The target is a nucleotidyltransferase from Bacteroidota.

Target sequence: MANEDIRWIQRFNNYRKALARLGEAVALAEERDLSDLEQQGLIQGFEFTFDLAWKTLQDYLRHHNRPNDNGGPNVIITQALEDGIIKGEEAWKAMKKSRDLTSHSYDGETADDIAENILDTYHDLFIQLETRLQLEKINEEKNLFNPNDTE

Starting binder sequence: SDDEAVEELYRALVRAAAEGSPDVRDLALALLDKLSDILERYGDDFGAIIENDADMLDEMDPKMIVNFAGFYLMLFRIRLERARAARRRR

In silico complex, binder last:
Amino acid sequence: MANEDIRWIQRFNNYRKALARLGEAVALAEERDLSDLEQQGLIQGFEFTFDLAWKTLQDYLRHHNRPNDNGGPNVIITQALEDGIIKGEEAWKAMKKSRDLTSHSYDGETADDIAENILDTYHDLFIQLETRLQLEKINEEKNLFNPNDTE
Amino acid sequence: SDDEAVEELYRALVRAAAEGSPDVRDLALALLDKLSDILERYGDDFGAIIENDADMLDEMDPKMIVNFAGFYLMLFRIRLERARAARRRR
């Protein structure tokens, strides 16, 4: 099975694209204050990237026949924490809460808090996930090319 | 103006998503094409980025498509501001 045919890797490639674009917005926010429109875009980028993150984890868990692979983000994130694919339970729970808040109308104070947390915490969580899944993608490639190496 | 055309496309996209229209993906692509065309005049590589990233739309529900579009519109505005500033330094 070619690497690009594996479902979680296909979605992971899209996740990496989204994260790269989010990093551009984060870098801008470190240079200067964002306008209201720029902040709206940053939060939209966070929403988009978060949705890809948990759906990538869902596809990963399904690929590896893990339990609880057919639930919403809370179920998937909980299983990923138990399996050690992600770490930082309180930070991930806080991020999920922020995502829920963005699904509804929210005021400027809430938007400011979410934007600040994206810059301070959530972007780093996404990078940590990318790093871990990139390692898992490399391990998947090794198994395809060298089936005799470890199992 | 270019600003008005971009804003009209984005509003149409948001409206289509809220109404459950089948046109959401095509409106998103039209918006992205417009952004690419504008920045191409400045030699910016945004069009190549969009071409690489646009197949993500195939896996998105309408709300994700709106968030994708709003995010890329922000990136477009940042790049356009920088490109215009660079020309003004001459």

All structures and binding effects described here come from computation, not from measurement.

What does F68Y/F71A do to the starting design? Both edits sit in the binder's fourth helix, where Phe68 rests on target Phe48 and Phe71 lies against target Arg21, Leu22 and Gly45.

Prediction: The pair is expected to be severely damaging. Tyr68 still meets Phe48, but Ala71 only grazes the target. The space left by the missing ring is the likely problem, although this candidate cannot separate the edits.

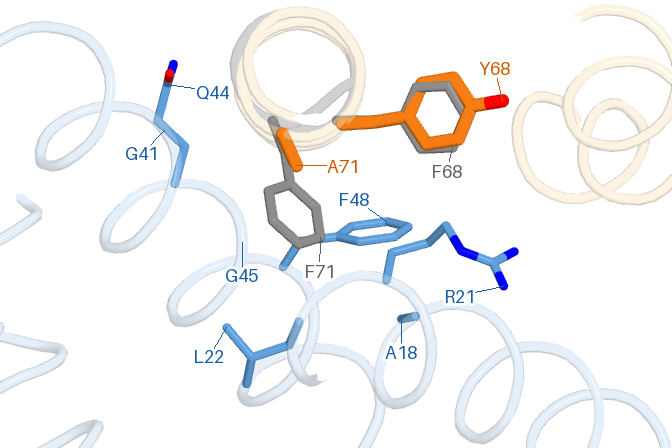
F68Y/F71A near target Arg21, Leu22, Gly45 and Phe48, with old side chains in gray, new ones in orange and target residues in blue. Dashes in these pictures mark polar contacts in a single prediction; only those that persist from model to model count as bonds in the text.

How does F71L/Y72M fare? It replaces the same binder Phe71 along with its neighbor Tyr72, which leans on target Arg21.

Prediction: This candidate is predicted to be advantageous and becomes the best design so far. Both new residues touch Arg21, Leu71 keeps target Gly45, and binder Leu75 gains target Glu24 and Ala25. A smaller hydrophobic side chain at 71 may let the helix settle more comfortably, but either edit could be responsible.

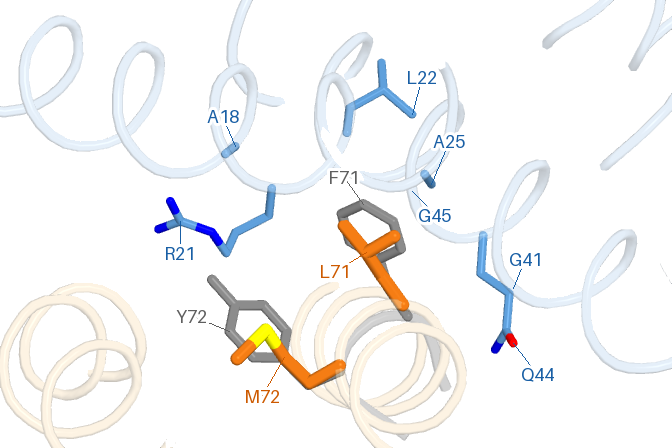
F71L/Y72M beside target Arg21, Leu22, Ala25 and Gly45.

What about N52D/E59D in the binder's third helix? Asn52 has a backbone hydrogen bond with target Lys17, and Glu59 forms a salt bridge with target Arg7.

Prediction: The edits are predicted to be tolerated, with no real change, and are not kept. Asp52 preserves the backbone bond, while the shorter Asp59 loses the salt bridge, suggesting that this charge pair contributes little.

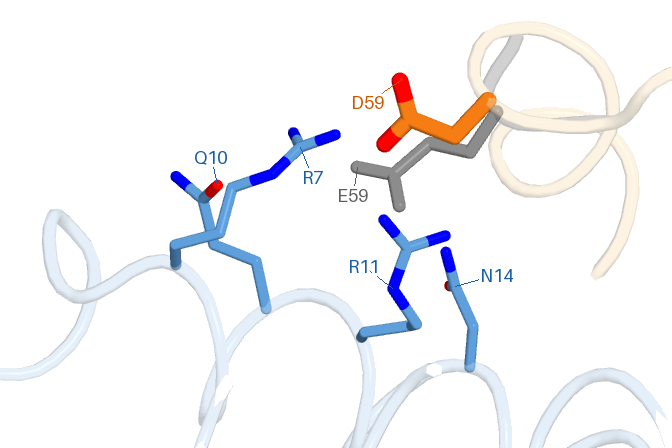
E59D near target Arg7, Arg11 and Asn14.

What happens with N67H/L71A in the fourth helix? Binder Asn67 sits against target Gln44 and Glu47, and Leu71 against target Arg21 and Gly45.

Prediction: The modelled effect is strongly damaging. His67 keeps its partners and adds a hydrogen bond to Glu47, but Ala71 hardly reaches the target. Alanine here has now fared badly alongside different edits, which points to a need for more bulk over Gly45, a residue with no side chain to fill the gap.

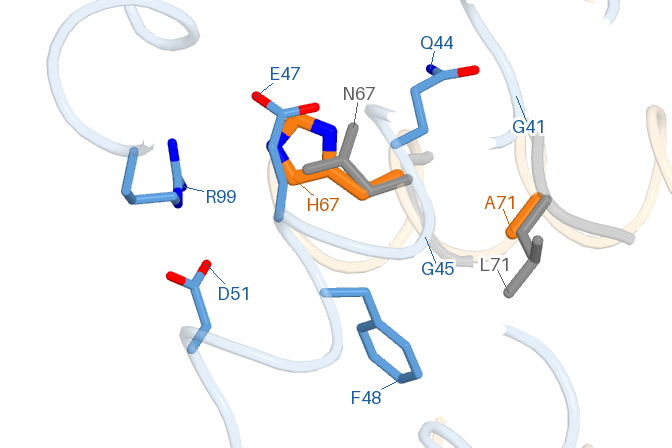
N67H/L71A facing target Gln44, Gly45 and Glu47.

What does E59Y do alone? It puts an aromatic ring in place of the binder glutamate that pairs with target Arg7.

Prediction: Tyrosine is predicted to be damaging here. It lies against target Asn14 and gives up the salt bridge. Aspartate lost that bridge without evident cost, so a bulky ring suiting this polar patch poorly is the more plausible cause.

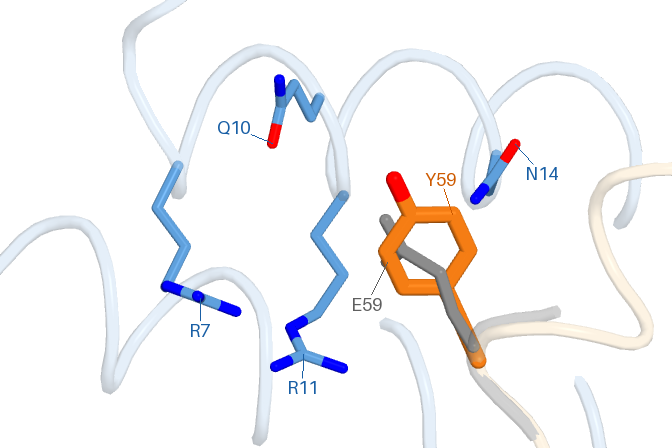
E59Y beside target Arg7, Gln10, Arg11 and Asn14.

How does the binder respond to Y10F/L75F? Tyr10, in its first helix, hydrogen bonds to target Gln44, while Leu75, in the fourth, touches target Arg21, Glu24 and Ala25.

Prediction: Together these are predicted to be very damaging. Lacking the hydroxyl, Phe10 has no lasting contact with the target. Phe75 keeps Glu24 and Ala25 but loses Arg21, and binder Met74 slips off target Leu34 and Leu42. The missing hydrogen bond, disturbed packing or both could account for the drop.

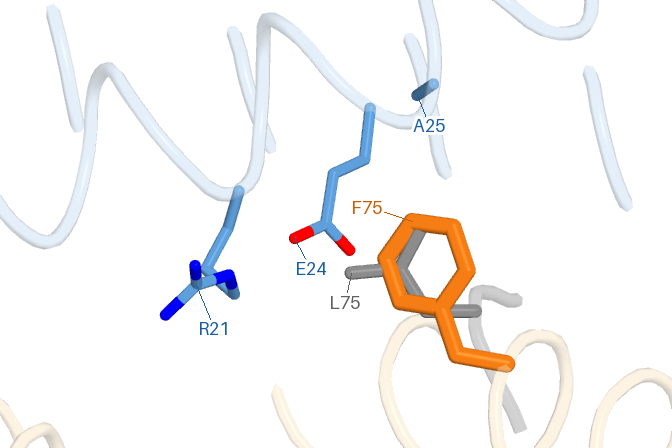
L75F against target Arg21, Glu24 and Ala25.

What comes of M56I? Binder Met56 extends from the third helix to target Asn14, Lys17 and Phe48.

Prediction: The edit comes out as damaging to predicted binding. Ile56 keeps Asn14 but trades Lys17 and Phe48 for target Ala18 and Leu52, and binder Met74 loses target Leu42. Isoleucine branches close to the backbone and may follow this surface less well than flexible methionine.

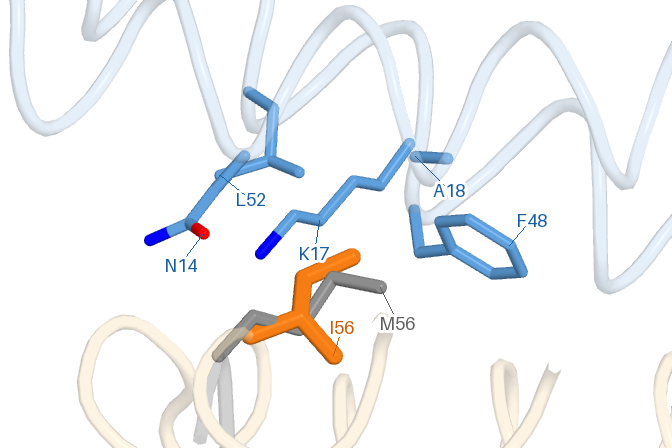
M56I among target Asn14, Lys17, Ala18, Phe48 and Leu52.

What if E59D is made by itself? This shortens the binder side chain that reaches target Arg7 while preserving its charge.

Prediction: It is predicted to be tolerated, leaving things about level, and the best design so far stays as it is. Asp59 makes no persistent target contact, which strengthens the inference that the Arg7 salt bridge is dispensable.

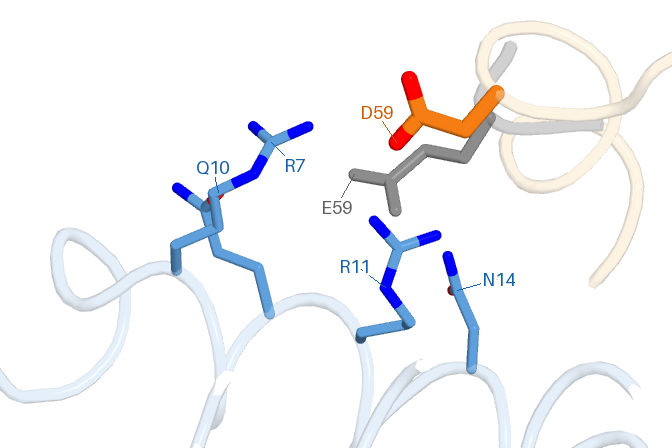
E59D with target Arg7, Gln10, Arg11 and Asn14.

Where does F68W lead? It enlarges the ring on the binder's fourth helix that meets target Phe48.

Prediction: The larger ring is expected to be damaging. Trp68 still touches Phe48, but binder Tyr10 loses its hydrogen bond to target Gln44, and binder Met74 loses target Leu42. Although new hydrogen bonds appear elsewhere, the extra bulk may nudge the binder out of its better fit.

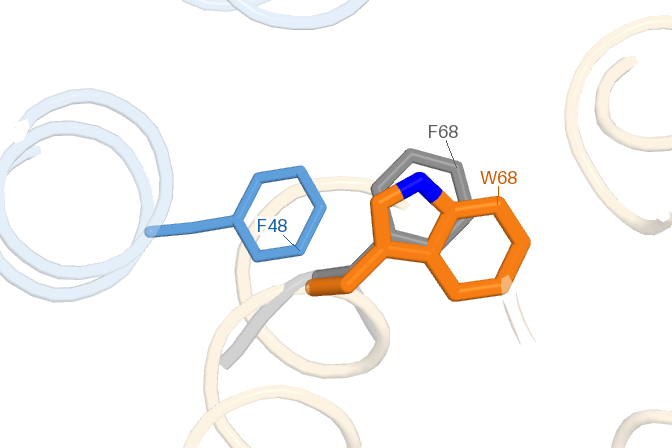
F68W next to target Phe48.

What is the effect of E7R/F68M? Glu7, in the binder's first helix, has no stable target partner, while Phe68 is again the ring against target Phe48.

Prediction: The combination is predicted to be advantageous, and both edits are carried forward. Met68 holds on to Phe48, and binder Met64 gains target Lys55. Methionine may adapt to the target's ring better than a rigid aromatic does. Arg7 on the binder makes no regular contact, though its reversed charge could still contribute.

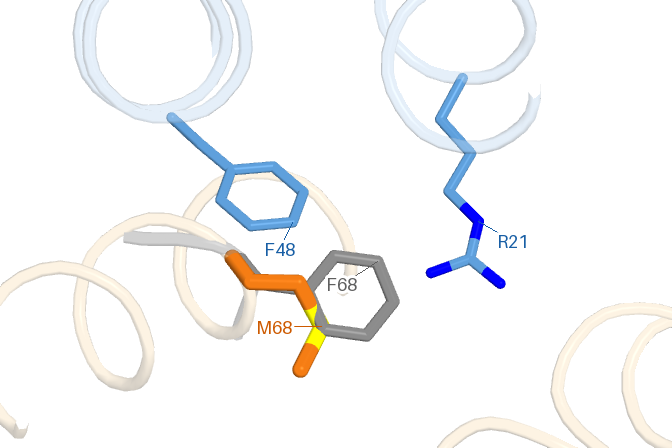
F68M with target Arg21 and Phe48.

How does D53M play out? Asp53, in the binder's third helix, forms a salt bridge with target Arg21.

Prediction: This edit is computed to be advantageous and joins the best design so far. Met53 gives up the bridge and instead lies against target Lys17 and Phe48. Covering an aromatic ring and the hydrocarbon part of a lysine is probably worth more here than a charge pair that must compete with water.

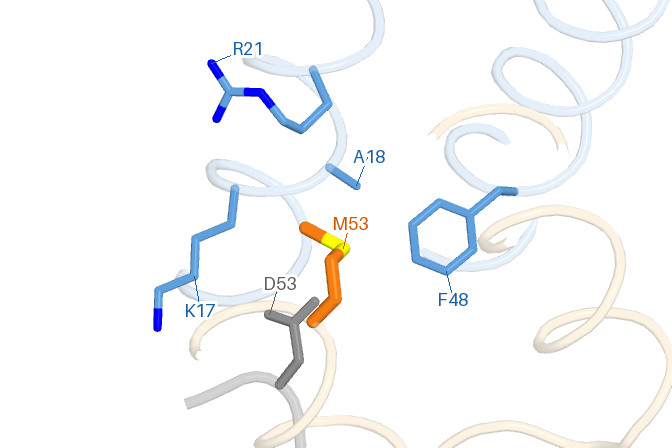
D53M among target Lys17, Ala18, Arg21 and Phe48.

What follows from L71Y/R77W in the fourth helix? Binder Leu71 contacts target Arg21 and Gly45, and Arg77 rests on target Leu37.

Prediction: A heavily damaging effect is predicted. Tyr71 adds contacts with target Leu22 and Phe48 and hydrogen bonds to the target backbone at Ala18, Arg21 and Leu22, while Trp77 only brushes Leu37. The added contacts do not explain the result. Tyrosine may crowd its site, or the change at 77 may be costly.

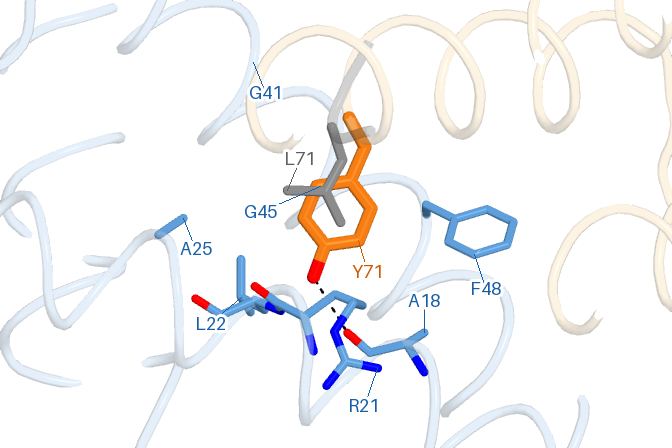
L71Y near target Ala18, Arg21, Leu22, Gly45 and Phe48.

What does N52E/M74F bring? Binder Asn52 now touches target Lys17, while Met74, in the fourth helix, nestles among target Ala25, Leu34, Glu38, Gly41 and Leu42.

Prediction: The candidate is predicted to be tolerated, with no clear gain, and is set aside. Glu52 adds a salt bridge to target Arg21, and Phe74 exchanges Leu42 for target Leu28. This patch seems to accept either large hydrophobic residue, unless the edits offset each other.

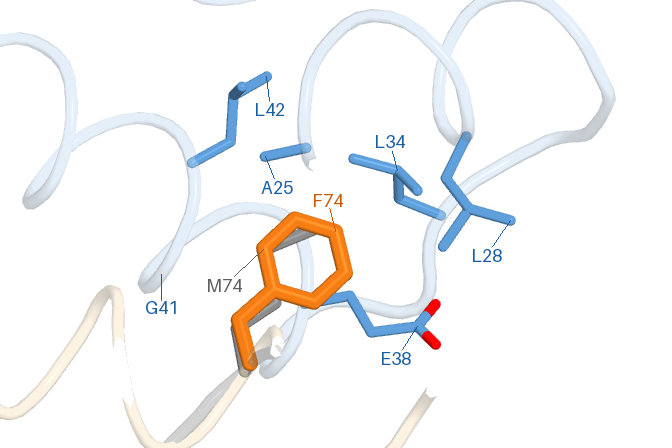
M74F among target Ala25, Leu28, Leu34, Glu38, Gly41 and Leu42.

How about E59Y/G70Q? In the best design so far, Glu59 hydrogen bonds to target Asn14, and Gly70, in the fourth helix, skims target Gly41 and Gln44.

Prediction: These edits are expected to be highly damaging. Tyr59 makes only glancing contact. Gln70 presses against target Gln40 and Gln44, and the hydrogen bonds to Gln44 from binder Tyr10 and Val66 disappear. A side chain at 70 may intrude on that arrangement, though E59Y was already unfavorable alone.

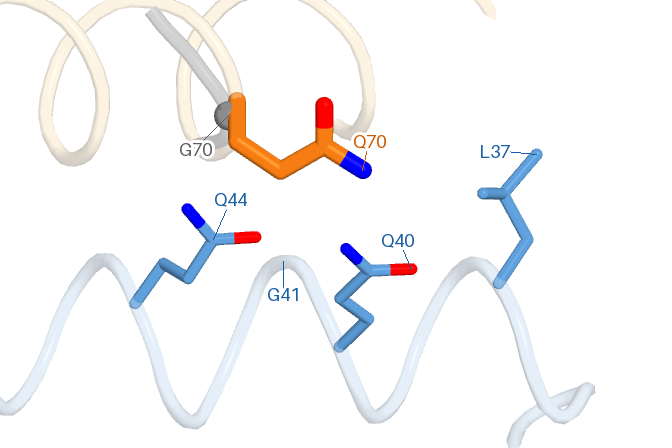
G70Q facing target Leu37, Gln40, Gly41 and Gln44.

What happens when M68F/L71F restores the starting rings at these positions? Binder Met68 currently meets target Phe48, and Leu71 meets target Arg21 and Gly45.

Prediction: Going back is predicted to be damaging. The rings keep those partners and Phe71 adds target Leu22, but binder Met53 and Asn67 lose Phe48 as binder Met56 gains it. The slimmer pair may leave its neighbors better placed, though the individual effects are not separated.

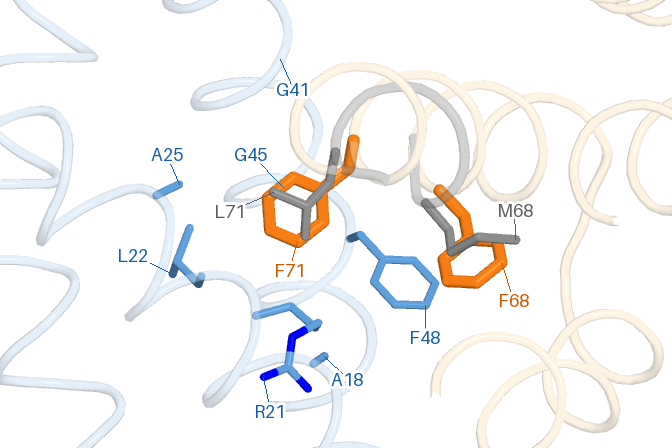
M68F/L71F beside target Arg21, Leu22, Gly45 and Phe48.

What does E59L/G70V do? It places hydrophobic side chains where binder Glu59 bonds to target Asn14 and where Gly70 lies close to target Gly41 and Gln44.

Prediction: The computed outcome is severely damaging. Leu59 scarcely reaches Asn14, while Val70 meets target Gln40 and Gln44. As with glutamine at 70, binder Tyr10 loses its bond to Gln44 and binder Met53 leaves target Phe48. Crowding at 70 is a reasonable inference, but both candidates also changed position 59.

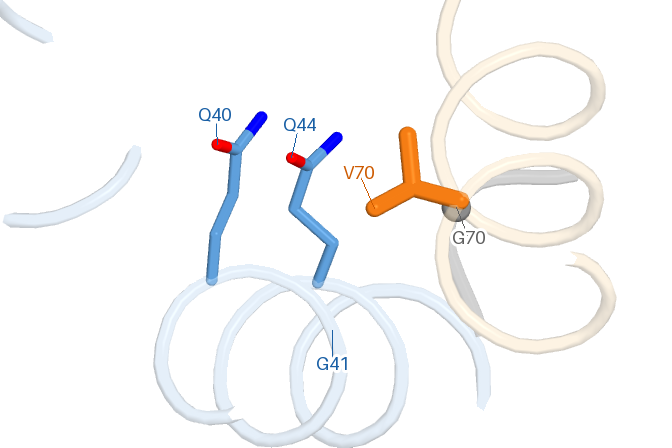
G70V against target Gln40, Gly41 and Gln44.

The best design overall carries E7R/D53M/F68M/F71L/Y72M. It is predicted to bind far better than the start, and its interface is modelled with confidence.

Final binder sequence: SDDEAVRELYRALVRAAAEGSPDVRDLALALLDKLSDILERYGDDFGAIIENMADMLDEMDPKMIVNMAGLMLMLFRIRLERARAARRRR

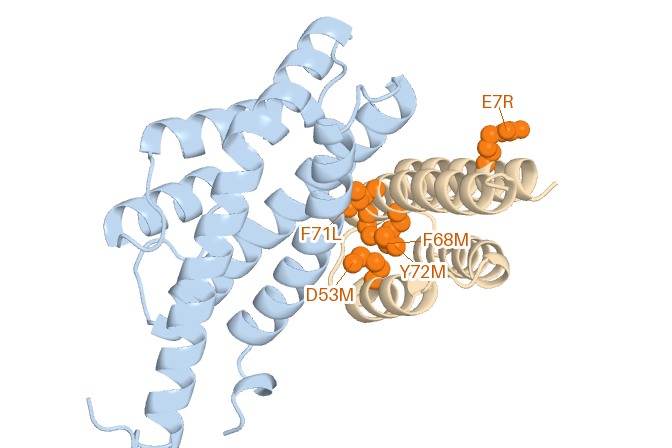
The final complex, with the target in pale blue, the binder in pale orange and side chains that differ from the start as orange spheres.

For this target, the predictions favor hydrophobic, nonaromatic side chains at the center of the interface. Target Phe48 is surrounded by binder Met53, Met60, Met64, Asn67 and Met68, with the clearest evidence for methionine over aspartate at 53. Nearby, methionine is preferred to isoleucine at 56. Along the fourth helix, the favored designs place Leu71 over target Arg21 and Gly45, Leu75 by target Glu24 and Ala25, and methionine or phenylalanine at 74. They also keep Gly70 and the hydrogen bond from Tyr10 to target Gln44. At binder position 59, either acidic residue serves.

The predictions argue against tryptophan at 68 and tyrosine at 59. On the less direct evidence of paired edits, they also disfavor alanine or aromatic rings at 71, added bulk at 70, and phenylalanine at 10 and 75 together. Overall, they favor side chains sized to the available space over extra bulk or extra salt bridges.